The target was an LXG domain-containing protein from Lactococcus.

Target sequence: MKIKDNYERLQVRAGIDNVEKSLFETRTHLSGAISRTNFGSSGSKELQEAHTAFKAVDGLLYEATRELRDIEDMF

Starting nanobody, numbered sequentially along the chain: QVQLVETGGGLVQAGGSLRLSCAASGNTSSIDDMGWFRQAPGKQRELVAAITRSGKAYYADSVKGRFTISRDNTKGSVYLQMNSLKPEDTAVYYCAASPLLRTEGDAAYWGRGTQVTVSS

Predicted complex (target, then binder):
């Protein structure tokens, strides 16, 4: 690692780790919401829309996690 | 295509240990994360552990302190050391791989699974 200040490096790494852990826990909870709404064509239109929205939110959290990994790889 | 092959499952007494192995073959250049999921009869497939190419590991709360995931990047293999096994650990264990692996929906590739049975 080429960071000039060891304290600053540790603060950045701790920040990344904490956010990634929170994203992992959030996606765990979101998996439950996706499962509880997974009725396919048997569900109402509103239920199908909620299911789709939960999956879309999960996709955003996936991409956020990818961005954190890209930041981590820079160090 | 990537092919994942699990080995090491079996029957073990409660309190015992098993070590699962998974070998990846094929075009693995896009695979960064590997891990293990398990599915007990009548239950949803759940994450047990995942590990990044750099060695950072994530565990389900139910297995923290008892299971250890590790990886050999030169062999393209991932391992799960399972200690202090309990009857509730009984399941089919699946190896999975993906660019990012945290949930079942993330997995790009699955193995066929290996049975782990823990008797009381």

All structures and effects on binding described here came from computational prediction, not from laboratory measurement.

## Trial 1

Glycine in place of both Asp33 and Lys56, with leucine in place of Arg102, was predicted to hurt binding compared with the starting nanobody, the first reference. These binder residues had formed salt bridges with the target: Asp33 with Arg69, Lys56 with Asp17 and Glu20, and Arg102 with Glu20. The variant could not be placed reliably, perhaps because that charge pairing was gone.

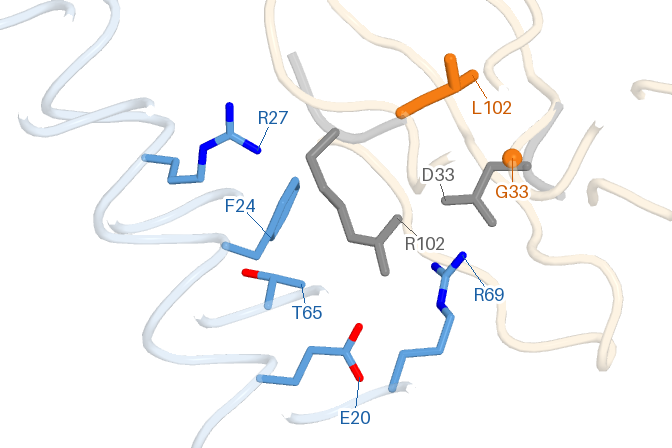
Leucine for Arg102 and glycine for Asp33, overlaid on the reference pose near target Glu20, Phe24 and Arg69, with old side chains gray, new ones orange and target residues blue. The close-ups each come from a single predicted structure, whose polar contacts are dashed; the discussion ignores those that don't recur across predictions.

## Trial 2

Tryptophan in place of Tyr59 and phenylalanine in place of Pro99 were together predicted to be destabilizing for binding. Tyr59 in CDR2 had only grazed the target's Phe24, while the backbone of Pro99 in CDR3 had hydrogen-bonded to the target's Arg69. No dependable pose emerged, and these contacts did not explain why.

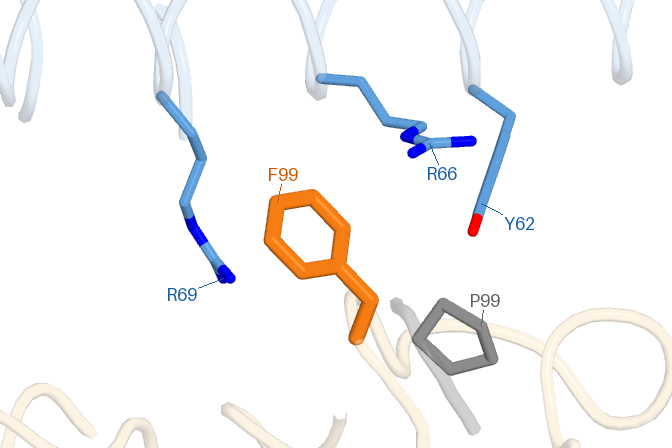
Phenylalanine for Pro99, with target Tyr62, Arg66 and Arg69.

## Trial 3

Relative to the reference, glutamine in place of both Asp33 and Pro99, with isoleucine in place of Leu100, made the nanobody a poorer predicted binder. Its position on the target became uncertain. Leu100 had rested against the target's Tyr62, Thr65 and Arg66. Isoleucine preserved the hydrophobic character there, whereas neutral glutamine could not reproduce the salt bridge from Asp33, a possible cost.

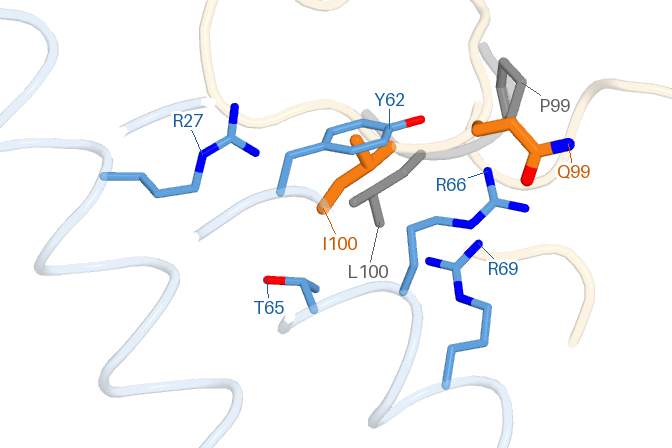
Isoleucine for Leu100 and glutamine for Pro99, overlaid on the reference pose near target Tyr62, Arg66 and Arg69.

## Trial 4

Glutamine in place of Thr52 and histidine in place of Tyr58 appeared to help predicted binding, and the variant became the reference. The longer Gln52 lay against the target's Arg69, which threonine had scarcely reached. His58 stayed against the target's Glu20 but lacked tyrosine's hydrogen bond to it and its contact with Phe24. The binder's Asp61 also approached the like-charged target Glu25. The added packing may have outweighed these drawbacks.

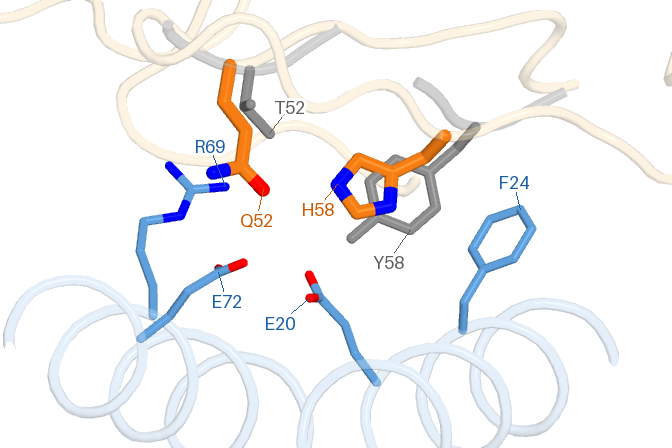
Histidine for Tyr58 and glutamine for Thr52, with target Glu20, Phe24 and Arg69.

## Trial 5

Tyrosine in place of Pro99, isoleucine in place of Leu100 and methionine in place of Arg102 were predicted to be strongly stabilizing for binding, and all were carried forward. Tyr99 kept the backbone hydrogen bond to the target's Arg69 and added packing against Arg66, while Ile100 covered the target's Tyr62, Thr65 and Arg66. Met102 gave up the salt bridge to the target's Glu20 but escaped the like charge of Arg69, settling against Phe24, Arg27 and Thr65. A flexible, uncharged side chain plausibly suited this mixed surface.

Elsewhere, the binder's Gln52 hydrogen-bonded to the target's Glu20, His58 reached the target's Phe24, and Asp61 was no longer near the target's Glu25. No single mutation could be credited.

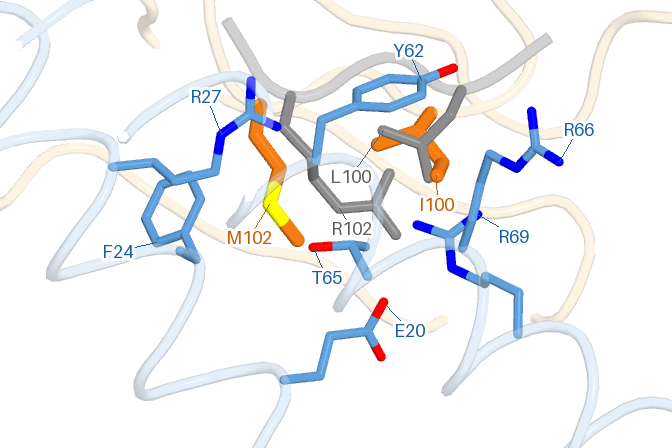
Isoleucine for Leu100 and methionine for Arg102, with target Phe24, Arg27, Tyr62 and Thr65.

## Trial 6

Arginine in place of Asp32, threonine in place of Ile100 and tyrosine in place of Asp106 made the nanobody a far poorer predicted binder, with no credible pose. The mutations put a positive charge where Asp32 had brushed the target's Arg69, made position 100 smaller and more polar, and removed the salt bridge from Asp106 to the target's Arg27. Any of these could have contributed.

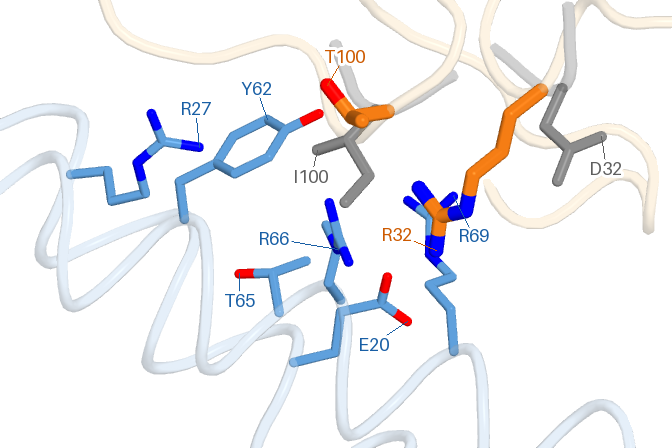
Threonine for Ile100 and arginine for Asp32, overlaid on the reference pose near target Tyr62, Thr65 and Arg69.

## Trial 7

Threonine in place of Gln52, arginine in place of Lys56 and phenylalanine in place of His58 seemed to help binding in the model, giving a new reference. Arg56 kept lysine's salt bridges to the target's Asp17, Glu20 and Glu72 and also packed against Asp17 and Glu20, although it lay near the positive Arg13 and Arg69. Phe58 extended its position's contacts from the target's Glu20 and Phe24 to Lys21, and the binder's Ser54 gained a hydrogen bond to the target's Glu72.

The broad faces of guanidinium and phenyl groups may have offered enough packing to offset the losses. The restored Thr52 lacked glutamine's hydrogen bond to the target's Glu20, and Met102 left the target's Thr65.

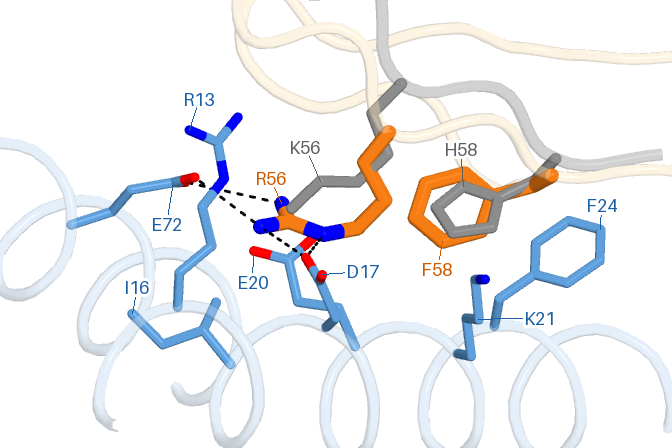
Arginine for Lys56 and phenylalanine for His58, with target Asp17, Glu20, Lys21, Phe24 and Glu72.

## Trial 8

Proline in place of Tyr59, isoleucine in place of Tyr99 and arginine in place of Ile100 were predicted to be strongly destabilizing for binding. No reliable pose was found. Arginine brought positive charge to a site beside the target's Arg66, where repulsion was plausible. Proline might also have distorted CDR2, even though Tyr59 had made little contact.

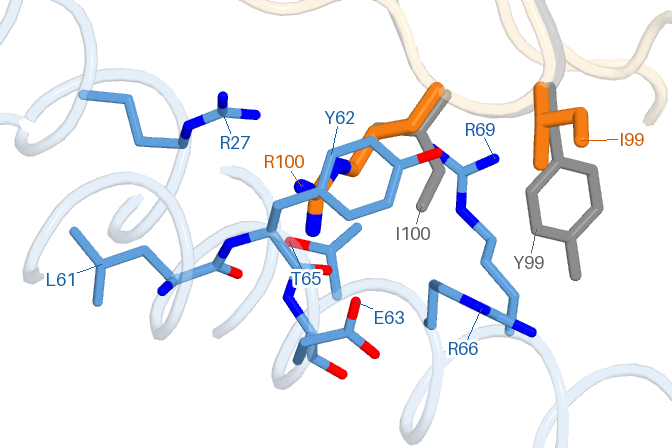
Arginine for Ile100 and isoleucine for Tyr99, overlaid on the reference pose near target Tyr62, Arg66 and Arg69.

## Trial 9

Against the reference, glycine in place of Arg56 and histidine in place of Met102 gave a poorer predicted binder. His102 retained methionine's contacts with the target's Glu20, Phe24 and Arg27, adding Thr65 and a hydrogen bond to Glu20. Gly56, however, made no lasting contact, the binder's Ser54 lost its bond to the target's Glu72, and Asp33 came near the like-charged target Glu20. Leaving the acidic patch without a positive partner was the likelier cause.

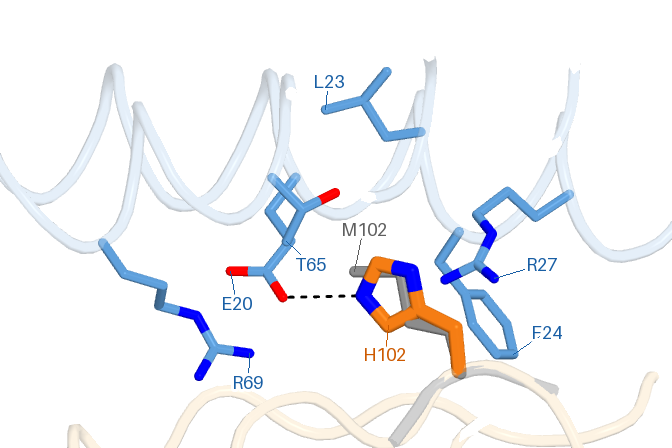
Histidine for Met102, with target Glu20, Phe24, Arg27 and Thr65.

## Trial 10

Phenylalanine in place of Asp33 and leucine in place of Arg56 appeared to hurt predicted binding severely, and the pose was left unresolved. Hydrophobic side chains replaced the charged partners of the target's Arg69 and of its Asp17, Glu20 and Glu72. Covering those charges without pairing them would probably have been costly.

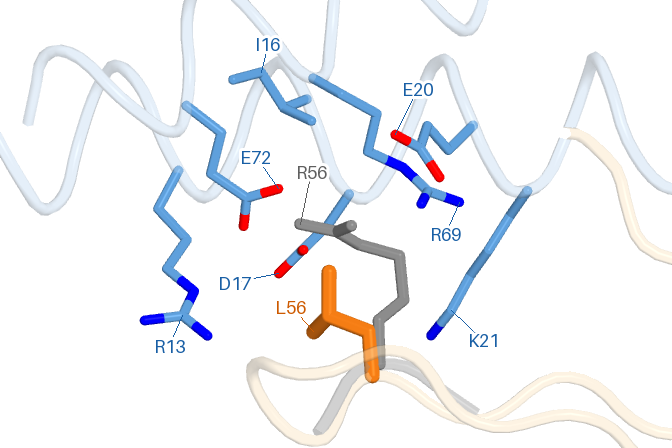
Leucine for Arg56, overlaid on the reference pose near target Asp17, Glu20 and Glu72.

## Trial 11

Leucine in place of both Ile100 and Met102 was predicted to be strongly destabilizing for binding. The model could not settle on a pose, although both positions remained hydrophobic. Leu100 had been accommodated in earlier references, so suspicion fell on position 102, where a branched side chain might have fitted the target's Glu20, Phe24 and Arg27 less well than methionine. That mutation was not tested alone.

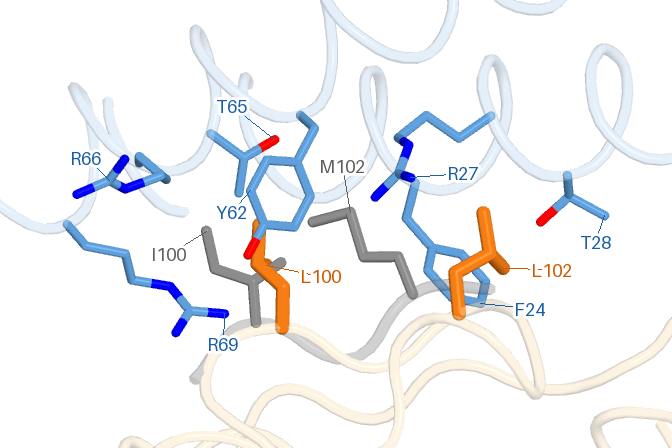
Leucine for Ile100 and Met102, with target Phe24, Arg27, Tyr62 and Thr65.

## Trial 12

Serine in place of Asp32 and methionine in place of Asp106 made the nanobody a much poorer predicted binder, without a trustworthy pose. Asp32 had been marginal, whereas Asp106 had paired with the target's Arg27 and rested on its Tyr62. As in trial 6, the lost salt bridge was a plausible cause, but both trials also changed Asp32.

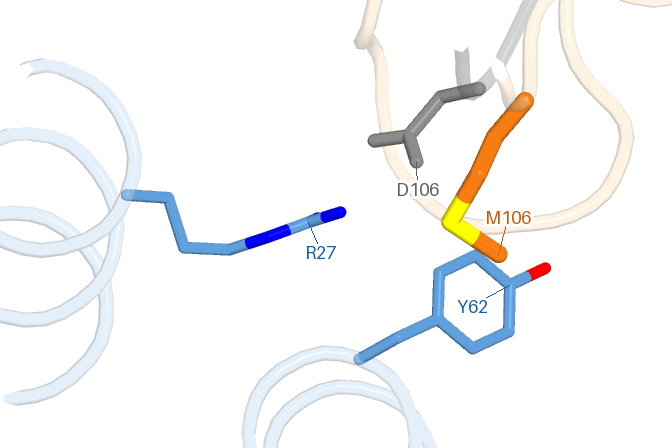
Methionine for Asp106, overlaid on the reference pose near target Arg27 and Tyr62.

## Trial 13

Isoleucine in place of Asp33, leucine in place of Ala57 and aspartate in place of Tyr99 seemed to hurt binding greatly in the model, which gave no convincing placement. Ala57 had hardly touched the target's Lys21, but Asp33 and the Tyr99 backbone had both held its Arg69. A new carboxylate at position 99 evidently did not compensate for the combined changes.

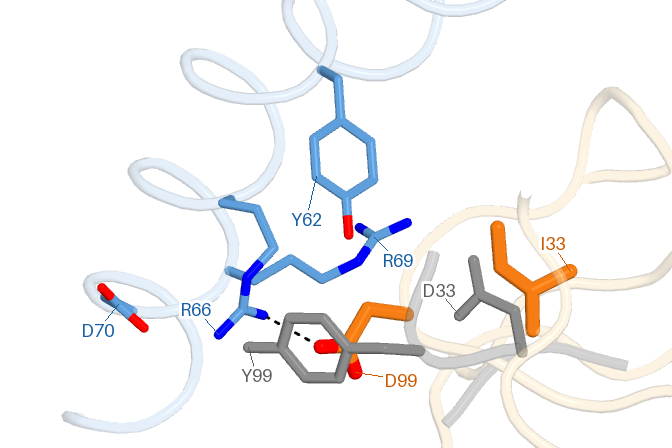
Aspartate for Tyr99 and isoleucine for Asp33, with target Arg66, Arg69 and Asp70.

## Trial 14

Glycine in place of Thr52, proline in place of Ser54 and tyrosine in place of Ile100 were predicted to be highly destabilizing for binding, and the pose became uncertain. Ser54 had hydrogen-bonded to the target's Glu72 and, through its backbone, to Arg13. Proline lacked the hydroxyl and, with Gly52, might have reshaped CDR2. Tyrosine may also have been too bulky against the target's Tyr62, Thr65 and Arg66.

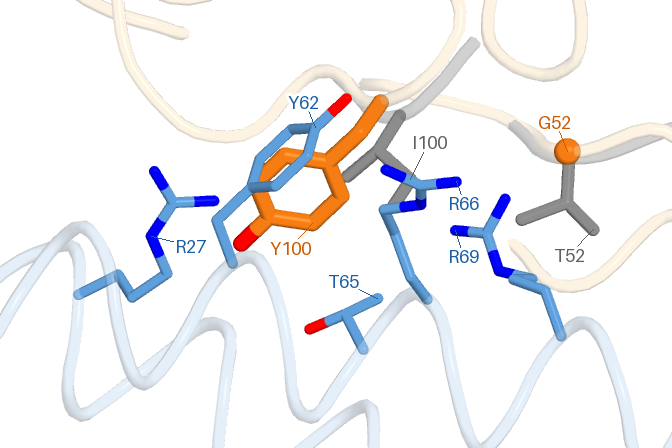
Tyrosine for Ile100 and glycine for Thr52, overlaid on the reference pose near target Tyr62, Thr65 and Arg69.

## Trial 15

Relative to the reference, serine in place of both Arg56 and Thr103 produced a poorer predicted binder. Ser56 offered a hydrogen bond to the target's Asp17 instead of salt bridges, and the binder's Ser54 again lost its bond to the target's Glu72. Ser103 hydrogen-bonded to the target's Arg27, where threonine had packed, and Met102 reached the target's Leu23. As in trial 9, new neutral contacts apparently could not replace the charge at position 56.

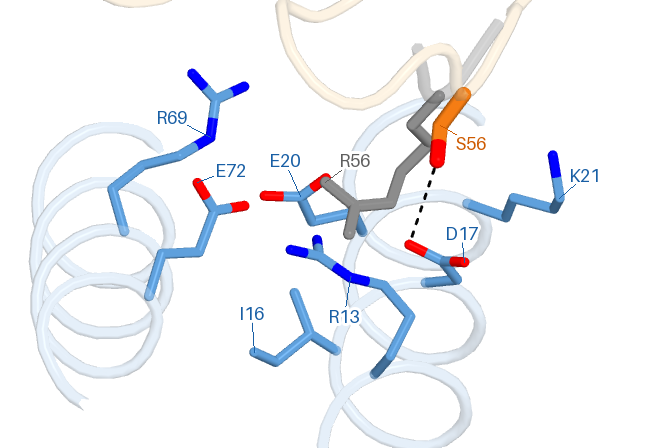
Serine for Arg56, with target Asp17, Glu20 and Glu72.

## Trial 16

Tyrosine in place of Asp33 and aspartate in place of Ser54 appeared to hurt predicted binding markedly, leaving no well-defined pose. The first mutation removed the salt bridge to the target's Arg69. The second set a negative charge where serine had bonded to the target's Glu72, which probably invited repulsion.

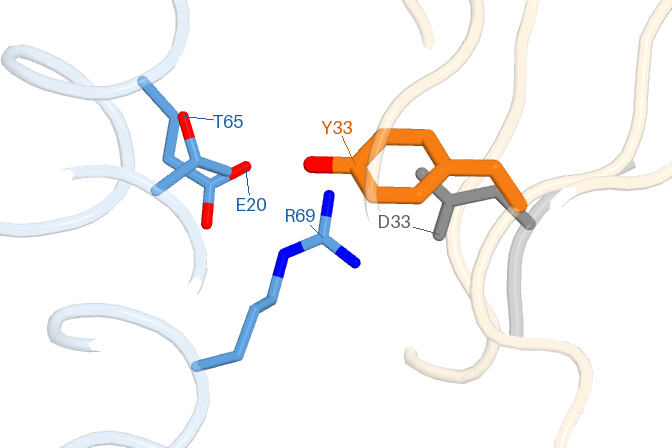
Tyrosine for Asp33, overlaid on the reference pose near target Glu20, Thr65 and Arg69.

## Trial 17

Serine in place of Asp32, arginine in place of Asp33 and isoleucine in place of Ser54 were predicted to be strongly destabilizing for binding. The variant could not be positioned with confidence. Both CDR1 carboxylates near the target's Arg69 were gone, one replaced by a potentially repulsive charge, and isoleucine had no hydroxyl for the target's Glu72.

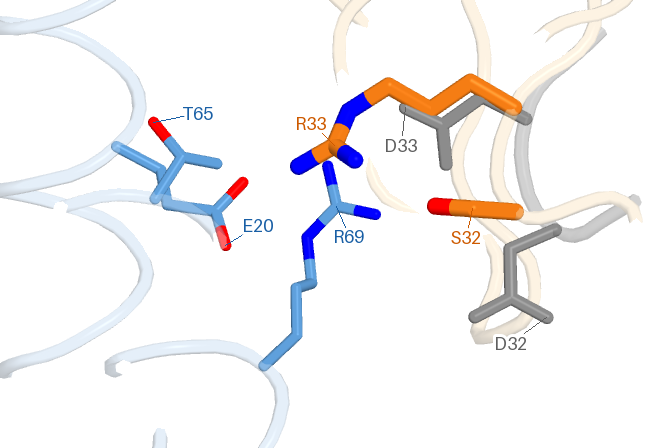
Arginine for Asp33 and serine for Asp32, overlaid on the reference pose near target Glu20 and Arg69.

## Trial 18

Threonine in place of Asp33, lysine in place of Arg56 and isoleucine in place of Met102 made the nanobody a far poorer predicted binder. Much of the interface nevertheless persisted. Thr33 hydrogen-bonded to the target's Arg69, the binder's Asp32 took over the salt bridge, and Lys56 kept its acidic partners. Ile102 stayed against the target's Phe24 and Arg27 but left Glu20, while the binder's Ser54 and Thr103 lost contact with the target's Glu72 and Arg27, respectively. These small losses did not fully explain so large a decline.

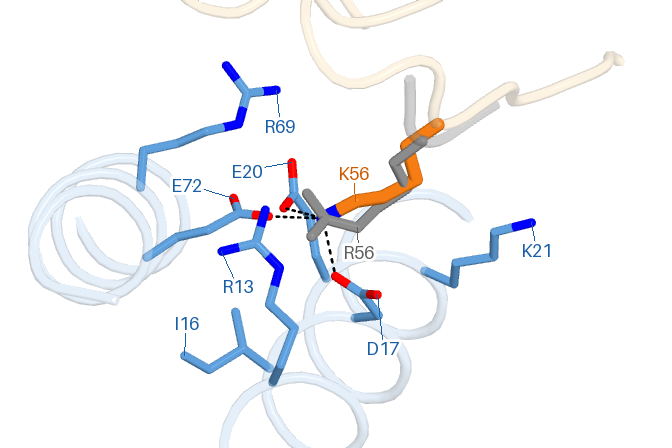
Lysine for Arg56, with target Asp17, Glu20 and Glu72.

## The final design

The best design was that of trial 7, which differed from the start by carrying Arg56, Phe58, Tyr99, Ile100 and Met102. It was predicted to bind far better than the starting nanobody, although its interface was modelled with only moderate confidence.

Final sequence: QVQLVETGGGLVQAGGSLRLSCAASGNTSSIDDMGWFRQAPGKQRELVAAITRSGRAFYADSVKGRFTISRDNTKGSVYLQMNSLKPEDTAVYYCAASYILMTEGDAAYWGRGTQVTVSS

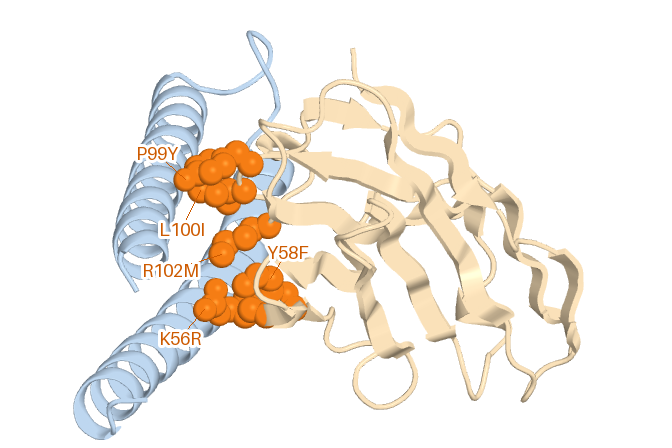
The final complex, with the target pale blue, the binder pale orange and side chains that differ from the start as orange spheres.

Because mutations were always combined, preferences at individual positions remained inferences. The predictions favored charge pairing on this helical surface: a long positive side chain at binder position 56, arginine in the best design, for the target's Asp17, Glu20 and Glu72, and aspartates at 33 and 106 for its Arg69 and Arg27. A small hydrogen-bonding serine at 54 suited the target's Arg13 and Glu72.

They also favored well-fitted packing. The binder's Phe58, flexible Met102 and framework Leu47 gathered around the target's Phe24, and Thr103 lay against its Arg27. A medium-sized aliphatic residue at 100 covered the target's Tyr62, Thr65 and Arg66, beside a Tyr99 whose backbone held Arg69. The changes to avoid, according to the predictions, were removal of the charges at 33, 56 or 106, replacement of Ser54, polar or bulky residues at 100, and branched side chains at 102.